# Replacements in a nanobody against a SAM domain-containing protein

The target is a SAM domain-containing protein from Gnathostomata.

Target sequence: GTQSKETLRQNLLLWSVADVATYISAAGFPEQAVAFRTQEIDGKSLLLMQRSDVLTGLSIRLGPALKIYERHVKMLQRTHFLDEEDDL

Starting nanobody, numbered sequentially along the chain: QVQLVESGGGLVQPGGRLRLSCAASGFTSSIDVMQWYRQSPGTERELVAAIDIKNGDTDYGDSVKGRFTISRDNAKTTVYLEMNSLKPEDTATYYCSADKKNPEYWGRGTQVTVSS

This is the structural model for those sequences.
């Protein structure tokens, strides 16, 4: 479903490891969600991940890693930082 | 610093082939992934192909899968994009990028034009 910018940003900072893994699984990557859970990636960690952390840091295949980063991680980070007025 | 220099672009007829090269120089030992992106005027950059420098794993954009091949040399400082069965839709500036832990590096691009 659709959420407001403020609600989405707040939700990301409060996401647990399980919330992140559920999101990745629901996005079509259930096998790769295991890697996110194993590495204990919570919402804060997800917002701080660099491209290389996803592409090579989680021991997942490059194809799925690129899709997860480009379609989901990057979008979540962009939404969060575009809403951060004092972060600029 | 890492510097990336692309080469091999040019004008080619539909159905033709080209081979692009991207040479990395500087502090290259910690490069993890190298990629090719392309961009036509008025569009966003599009991922074309990527390769994990360490283990050789690859991925491709849907529009080029089966026609383009990314590869690396033995020294892992140069990557290639072999482009076969070229179409007018492949016309773009092709950019090389390299991911290190921090930061990401970009070349200046090389033009590929597919036209009869």
């Amino acid at each position: 479903g659709t959420q407001s910018k403020e609600t989405l940003r707040q939700n990301l900072l409060l996401w647990s490891v399980a919330d992140v893994a559920t999101y990745i699984s629901a996005a079509g990557f259930p096998e790769q969600a295991v890697a996110f859970r194993t590495q204990e990636i919570d919402g804060k960690s997800l917002l701080l991940m660099q491209r290389s952390d996803v592409l090579t840091g989680l021991s997942i295949r490059l194809g799925p890693a690129l899709k997860i980063y480009e379609r989901h991680v990057k979008m979540l980070q962009r939404t969060h930082f575009l809403d951060e007025e004092d972060d600029l | 610093q890492v510097q990336l220099v692309e080469s091999g672009g040019g004008l080619v007829q539909p159905g033709g082939r080209l081979r692009l090269s991207c040479a990395a120089s500087g502090f290259t030992s910690s490069i993890d992934v190298m990629q090719w992106y392309r961009q036509s005027p008025g569009t966003e950059r599009e991922l074309v192909a990527a390769i994990d420098i360490k283990n050789g794993d690859t991925d491709y954009g849907d529009s080029v899968k089966g026609r383009f091949t990314i590869s690396r040399d033995n020294a892992k400082t140069t990557v290639y994009l072999e482009m076969n069965s070229l179409k007018p839709e492949d016309t773009a500036t092709y950019y090389c990028s390299a991911d290190k832990k921090n930061p990401e590096y970009w070349g200046r691009g090389t033009q590929v034009t597919v036209s009869s």

Nothing here has been measured: all structures and effects on binding are computed predictions.

## Trial 1: D59N+K101R

The binder's Asp59, in CDR2, lies against target Gly63 and Leu66 and forms a salt bridge with Lys67, while its Lys101, in CDR3, grazes target Gln50 and Ser52. With asparagine and arginine in their places, predicted binding is reduced, and the starting design remains the current lead. The variant cannot be placed reliably on the target. Losing the charge pair may matter, but the two replacements are not separated here.

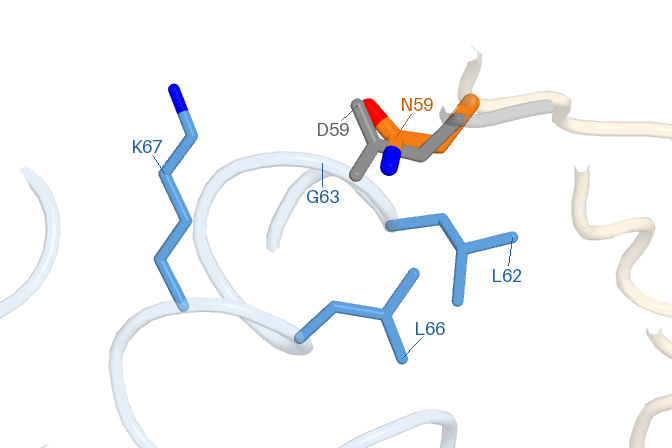
D59N is shown with target Leu62, Gly63, Leu66 and Lys67, the old side chain in gray, the new in orange and the target residues in blue. Here and below, any dashes link polar atoms that lie close in one sampled model; the description keeps to bonds found in a majority of the models.

## Trial 2: D52I

Isoleucine replaces CDR2's Asp52, which lightly touches target Thr56 and Leu62. The variant underperforms the current lead in silico and is dropped. No dependable pose emerges; perhaps a branched hydrocarbon fits poorly where a small polar group sat.

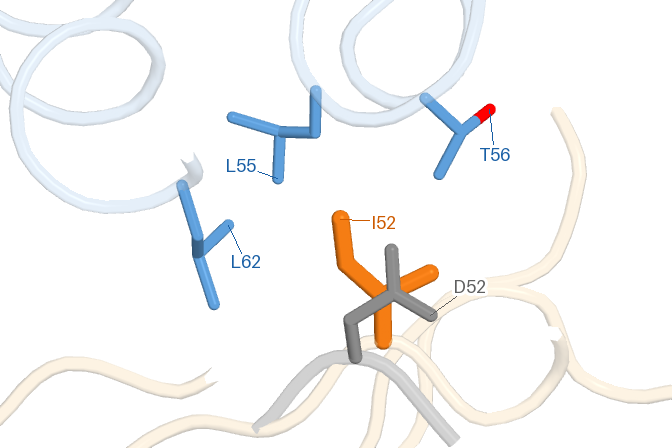
D52I is shown beside target Leu55, Thr56 and Leu62.

## Trial 3: D52E+D57G

This pair lengthens the binder's Asp52 and removes the side chain of its Asp57. That CDR2 aspartate makes a salt bridge with target Arg61, rests against Leu62 and hydrogen-bonds to the leucine's backbone. Predicted binding is greatly reduced, and neither replacement is kept. The new pose is uncertain, but glycine cannot supply a carboxylate's interactions, which plausibly contributes.

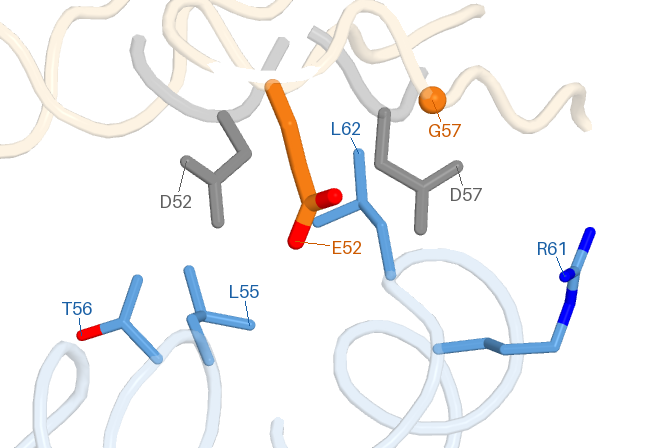
D57G and D52E appear with target Leu55, Thr56, Arg61 and Leu62.

## Trial 4: D57E+E104D

Both replacements preserve charge: Asp57, the partner of target Arg61, gains a methylene, and CDR3's Glu104, just within reach of target Arg51, loses one. The pair underperforms in silico and is set aside. There is no trustworthy complex to inspect, though side-chain length evidently matters at one or both sites.

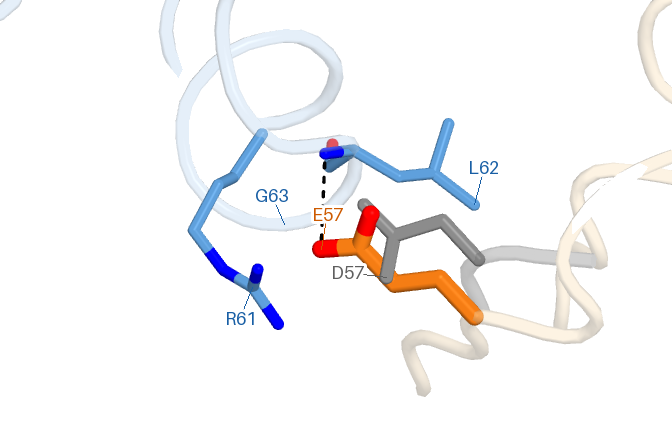
D57E is drawn with target Arg61, Leu62 and Gly63.

## Trial 5: D52W+E104D

Tryptophan replaces Asp52 beside target Thr56 and Leu62, and the binder's Glu104 is again shortened near target Arg51. Predicted binding is sharply reduced, so the current lead stands. No convincing pose is found. The indole may be too bulky, although its effect cannot be untangled from E104D.

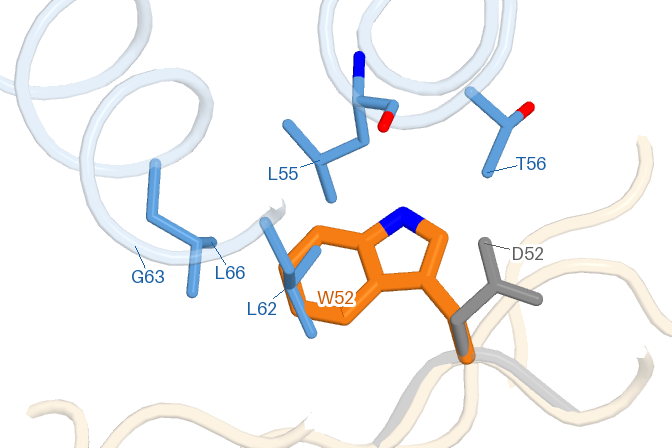
D52W, laid onto the earlier design's pose, appears with target Leu55, Thr56, Leu62, Gly63 and Leu66.

## Trial 6: A50R+T58I

In CDR2, Ala50 brushes target Leu62 and Leu66, and Thr58 brushes Leu62. Replacing them with arginine and isoleucine gives a design that underperforms by a wide margin in silico and is discarded. Its placement is unresolved, but a long, charged arginine would probably be hard to accommodate beside two leucines.

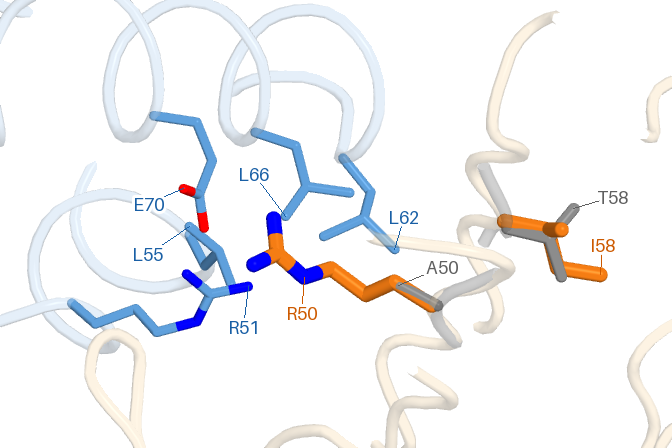
A50R and T58I are laid onto the earlier design's pose, with target Arg51, Leu55, Leu62, Leu66 and Glu70.

## Trial 7: D52N+E104Q

Two binder acids become their amides: Asp52, in marginal contact with target Thr56 and Leu62, and Glu104, in marginal contact with target Arg51. Predicted binding is improved, and this becomes the current lead.

Asn52 keeps the same light contacts, while Gln104 settles against target Arg51. Elsewhere, binder Val33 gains packing with target Leu62, and binder Tyr37 loses its hydrogen bond to target Glu70. Shedding charge while keeping shape may make these groups cheaper to withdraw from water, but neither replacement can take the credit alone.

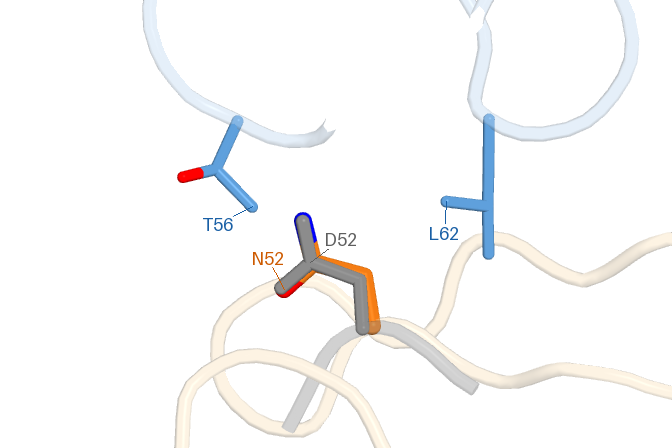
D52N is shown next to target Thr56 and Leu62.

## Trial 8: K101R

Arginine replaces Lys101, which in the current lead has a backbone hydrogen bond to target Ser52. Predicted binding is essentially unchanged, so lysine stays. Arg101 retains that bond and adds a salt bridge to target Asp53. The new charge pair may only just repay its cost in lost hydration and mobility.

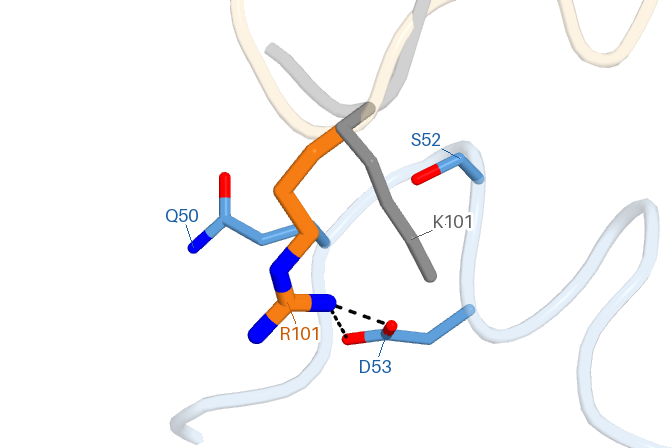
K101R appears with target Gln50, Ser52 and Asp53.

## Trial 9: D99L+K101T

CDR3's Asp99 lies against target Arg51 in a salt bridge, and its Lys101 has the backbone bond to target Ser52. With leucine and threonine there, the design heavily underperforms in silico and is not retained. No reliable pose remains. Leucine cannot balance the arginine's charge, a likely cost, though K101T may contribute too.

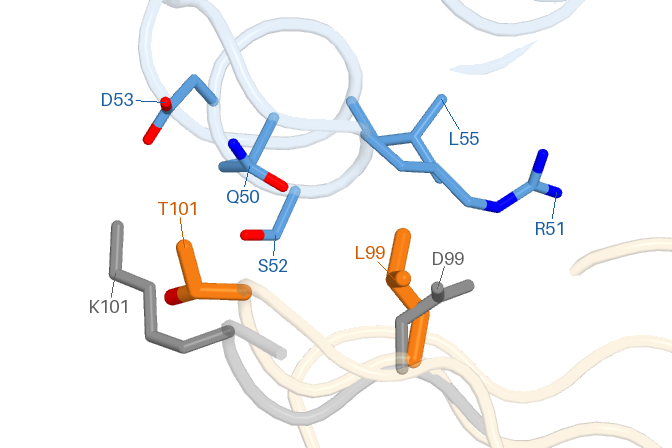
D99L and K101T, overlaid on the earlier design's pose, are shown with target Gln50, Arg51, Ser52, Asp53 and Leu55.

## Trial 10: K100T

Threonine replaces CDR3's Lys100, which has no persistent contact with the target. The variant outperforms the current lead in silico and succeeds it. Thr100 only skims target Ser52, so contacts do not explain the gain. Removing a long, positively charged side chain may suit the loop.

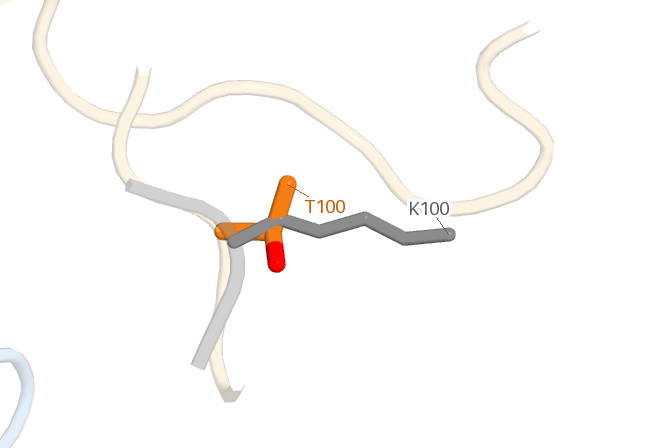
K100T is shown with no target residue close enough to draw.

## Trial 11: Q35L

Gln35 in CDR1, which hydrogen-bonds to target Arg51, becomes leucine. Predicted binding is improved, and the replacement is carried forward. The hydrogen bond is gone, leaving light contacts with target Arg51 and Leu66. A nonpolar side chain near that leucine may be worth more than an amide that must give up water to make its bond.

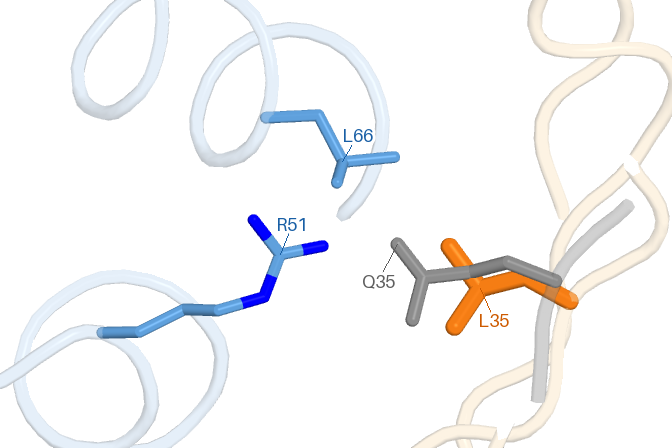
Q35L is drawn with target Arg51 and Leu66.

## Trial 12: D32F+D57G

Phenylalanine replaces CDR1's Asp32, which grazes target Ser52 and Thr56, and glycine replaces Asp57, the partner of target Arg61 and Leu62. The result is a large reduction in predicted binding, and the current lead holds. Phe32 just reaches target Thr56, while Gly57 keeps only a faint contact with target Leu62. The lost salt bridge, hydrogen bond and packing make D57G the likelier cause.

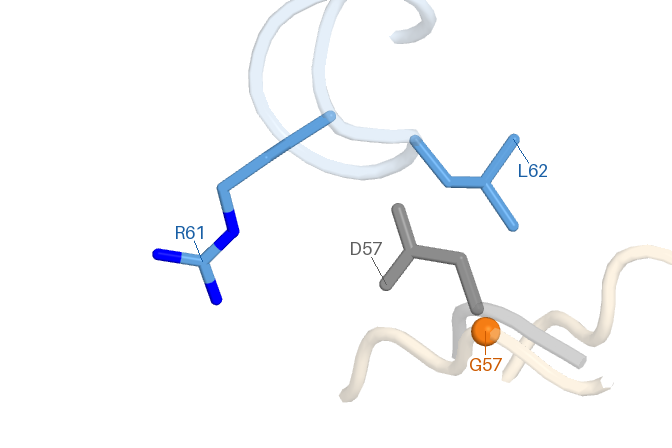
D57G appears beside target Arg61 and Leu62.

## Trial 13: D59Q+K101R

The binder's Asp59, now resting on target Gly63, becomes glutamine, and its Lys101, backbone-bonded to target Ser52, becomes arginine. This combination underperforms in silico and is dropped.

Gln59 lies against target Gly63 and Leu66, and Arg101 trades the backbone bond for packing with target Gln50 and a salt bridge to Asp53. Since K101R alone was neutral in an earlier lead, suspicion falls on position 59. Both amides tried there remove a negative charge near target Lys67, which may matter even without a steady salt bridge.

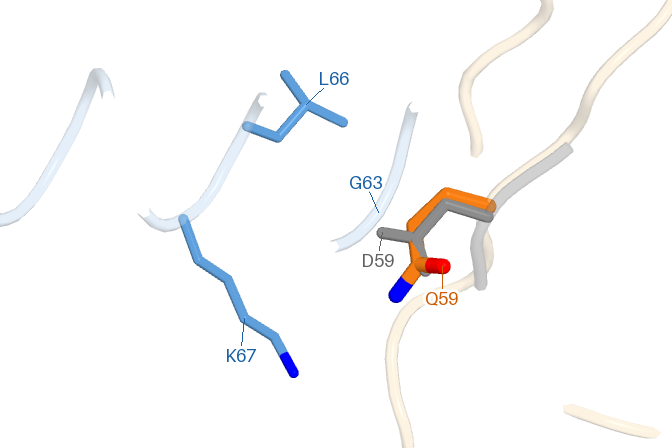
D59Q is shown with target Gly63, Leu66 and Lys67.

## Trial 14: D57S

Serine replaces Asp57, with its salt bridge to target Arg61 and hydrogen bond to the Leu62 backbone. Predicted binding is strongly reduced, so aspartate stays. Ser57 merely brushes target Leu62. This single replacement isolates the position and, with the glycine and glutamate variants, suggests a need for both the charge and the reach of aspartate.

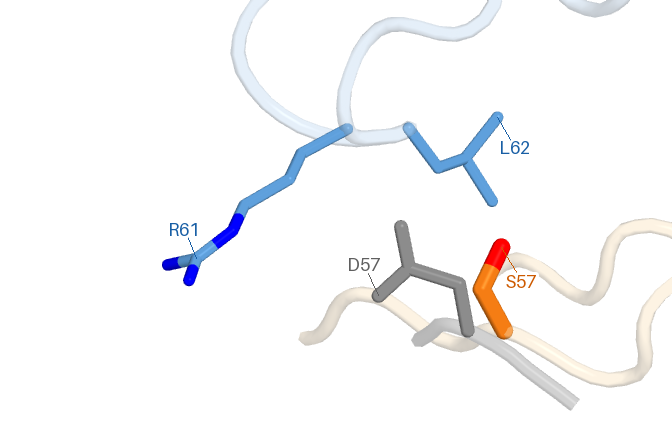
D57S is drawn beside target Arg61 and Leu62.

## Trial 15: D32L+N102T

Leucine replaces Asp32, at the edge of target Ser52 and Thr56, and threonine replaces CDR3's Asn102, which skims target Gln50. Together they outperform the current lead in silico, and both are adopted. Leu32 keeps the same slight contacts, Thr102 sits more closely against target Gln50, and binder Gln104 gains a hydrogen bond to target Arg51. A better-seated CDR3 could explain the gain, though the replacements' separate shares are unknown.

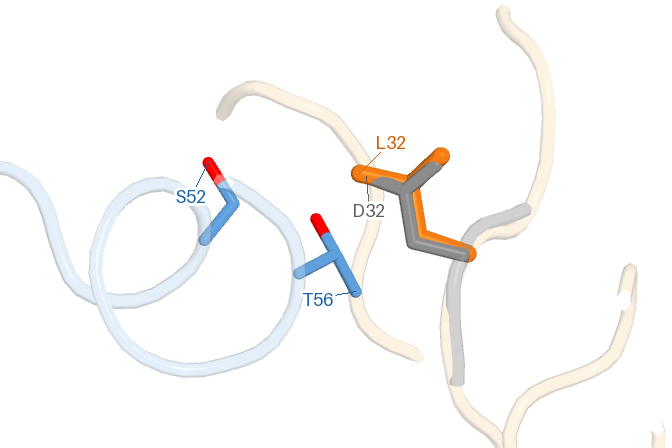
D32L appears with target Ser52 and Thr56.

## Trial 16: A50M+D99Q

The binder's Ala50, lightly touching target Leu62 and Leu66, grows to methionine, while its Asp99, paired with target Arg51, becomes glutamine. Predicted binding is greatly reduced, and neither is kept. The complex is too uncertain to read contacts from. Crowding at position 50, loss of the charge at 99, or both could be responsible.

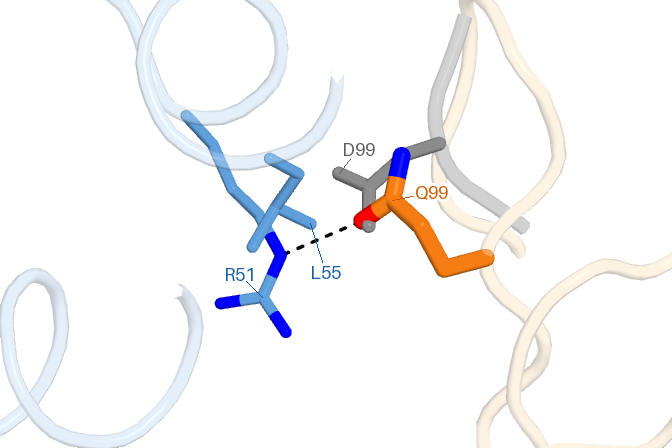
D99Q is shown near target Arg51 and Leu55.

## Trial 17: T100V

Valine swaps a methyl for the hydroxyl of binder Thr100, which grazes target Ser52. In silico the variant roughly ties with the current lead, and threonine is retained. Val100 makes the same glancing contact; binder Thr102 gains a hydrogen bond to target Gln50, and binder Asp57 loses packing with target Leu62. The hydroxyl seems dispensable, consistent with the earlier gain coming from removing lysine.

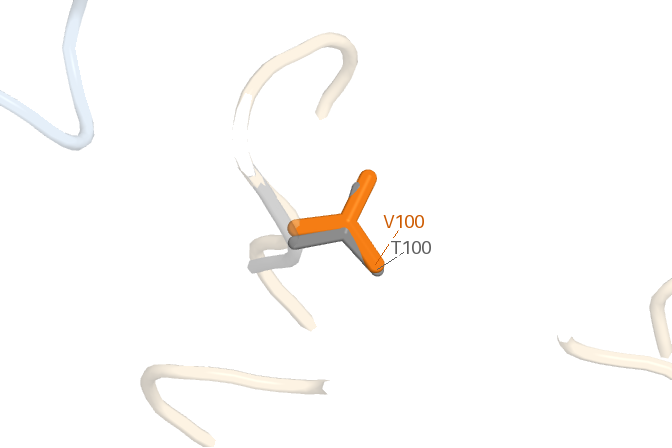
T100V is shown without target residues, none being near enough to draw.

## Trial 18: T58I

Isoleucine replaces the binder's Thr58, which has only a slight contact with target Leu62. Predicted binding is about the same, and the current lead stays. Ile58 makes no lasting target contact, which probably explains the tolerance. This points to A50R as the main problem in trial 6, although the background differs.

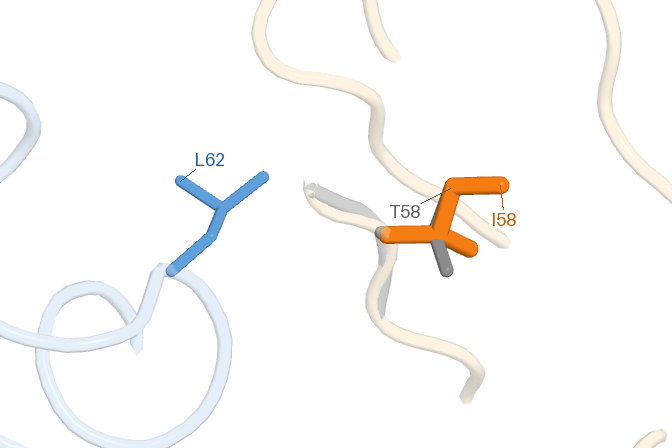
T58I appears with target Leu62.

## The final design

The best design comes from trial 15 and carries D32L+Q35L+D52N+K100T+N102T+E104Q. It far outperforms the starting nanobody in silico, and its interface is predicted with confidence.

Final sequence: QVQLVESGGGLVQPGGRLRLSCAASGFTSSILVMLWYRQSPGTERELVAAINIKNGDTDYGDSVKGRFTISRDNAKTTVYLEMNSLKPEDTATYYCSADTKTPQYWGRGTQVTVSS

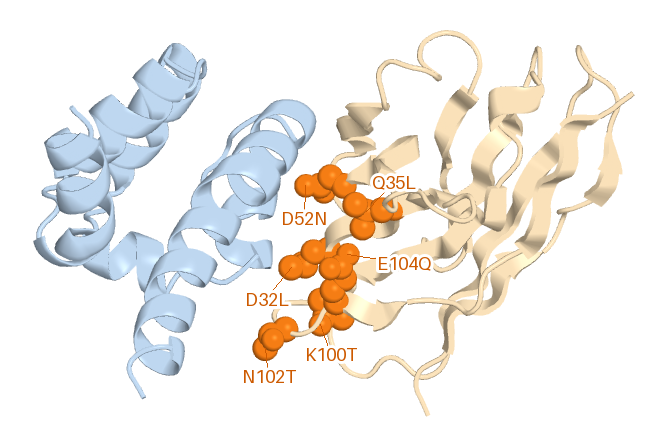
The final complex is shown with the target pale blue, the binder pale orange and the side chains that differ from the start as orange spheres.

## What this target wants from a binder

The predictions favor two binder aspartates facing two target arginines. Asp57 pairs with Arg61 in a target loop and bonds to the adjacent Leu62 backbone, while Asp99 pairs with the target's helical Arg51. The evidence is firmer for Asp57, since Asp99 is only ever replaced alongside another residue. Binder Tyr37 and Gln104 add hydrogen bonds to Arg51.

The target's helical leucines are met by binder Val33, against Leu55 and Leu62, and binder Asp59, against Gly63 and Leu66, where an acid appears preferable to an amide. In CDR3, Lys101 engages target Ser52 and Asp53, and Thr102 rests on target Gln50.

Around these contacts, the predictions favor uncharged binder residues: leucine at 35, threonine or valine at 100 and, on the evidence of paired replacements, leucine at 32 and asparagine at 52. They argue against altering Asp57, neutralizing Asp59 or Asp99, and placing bulkier side chains at 50 or 52.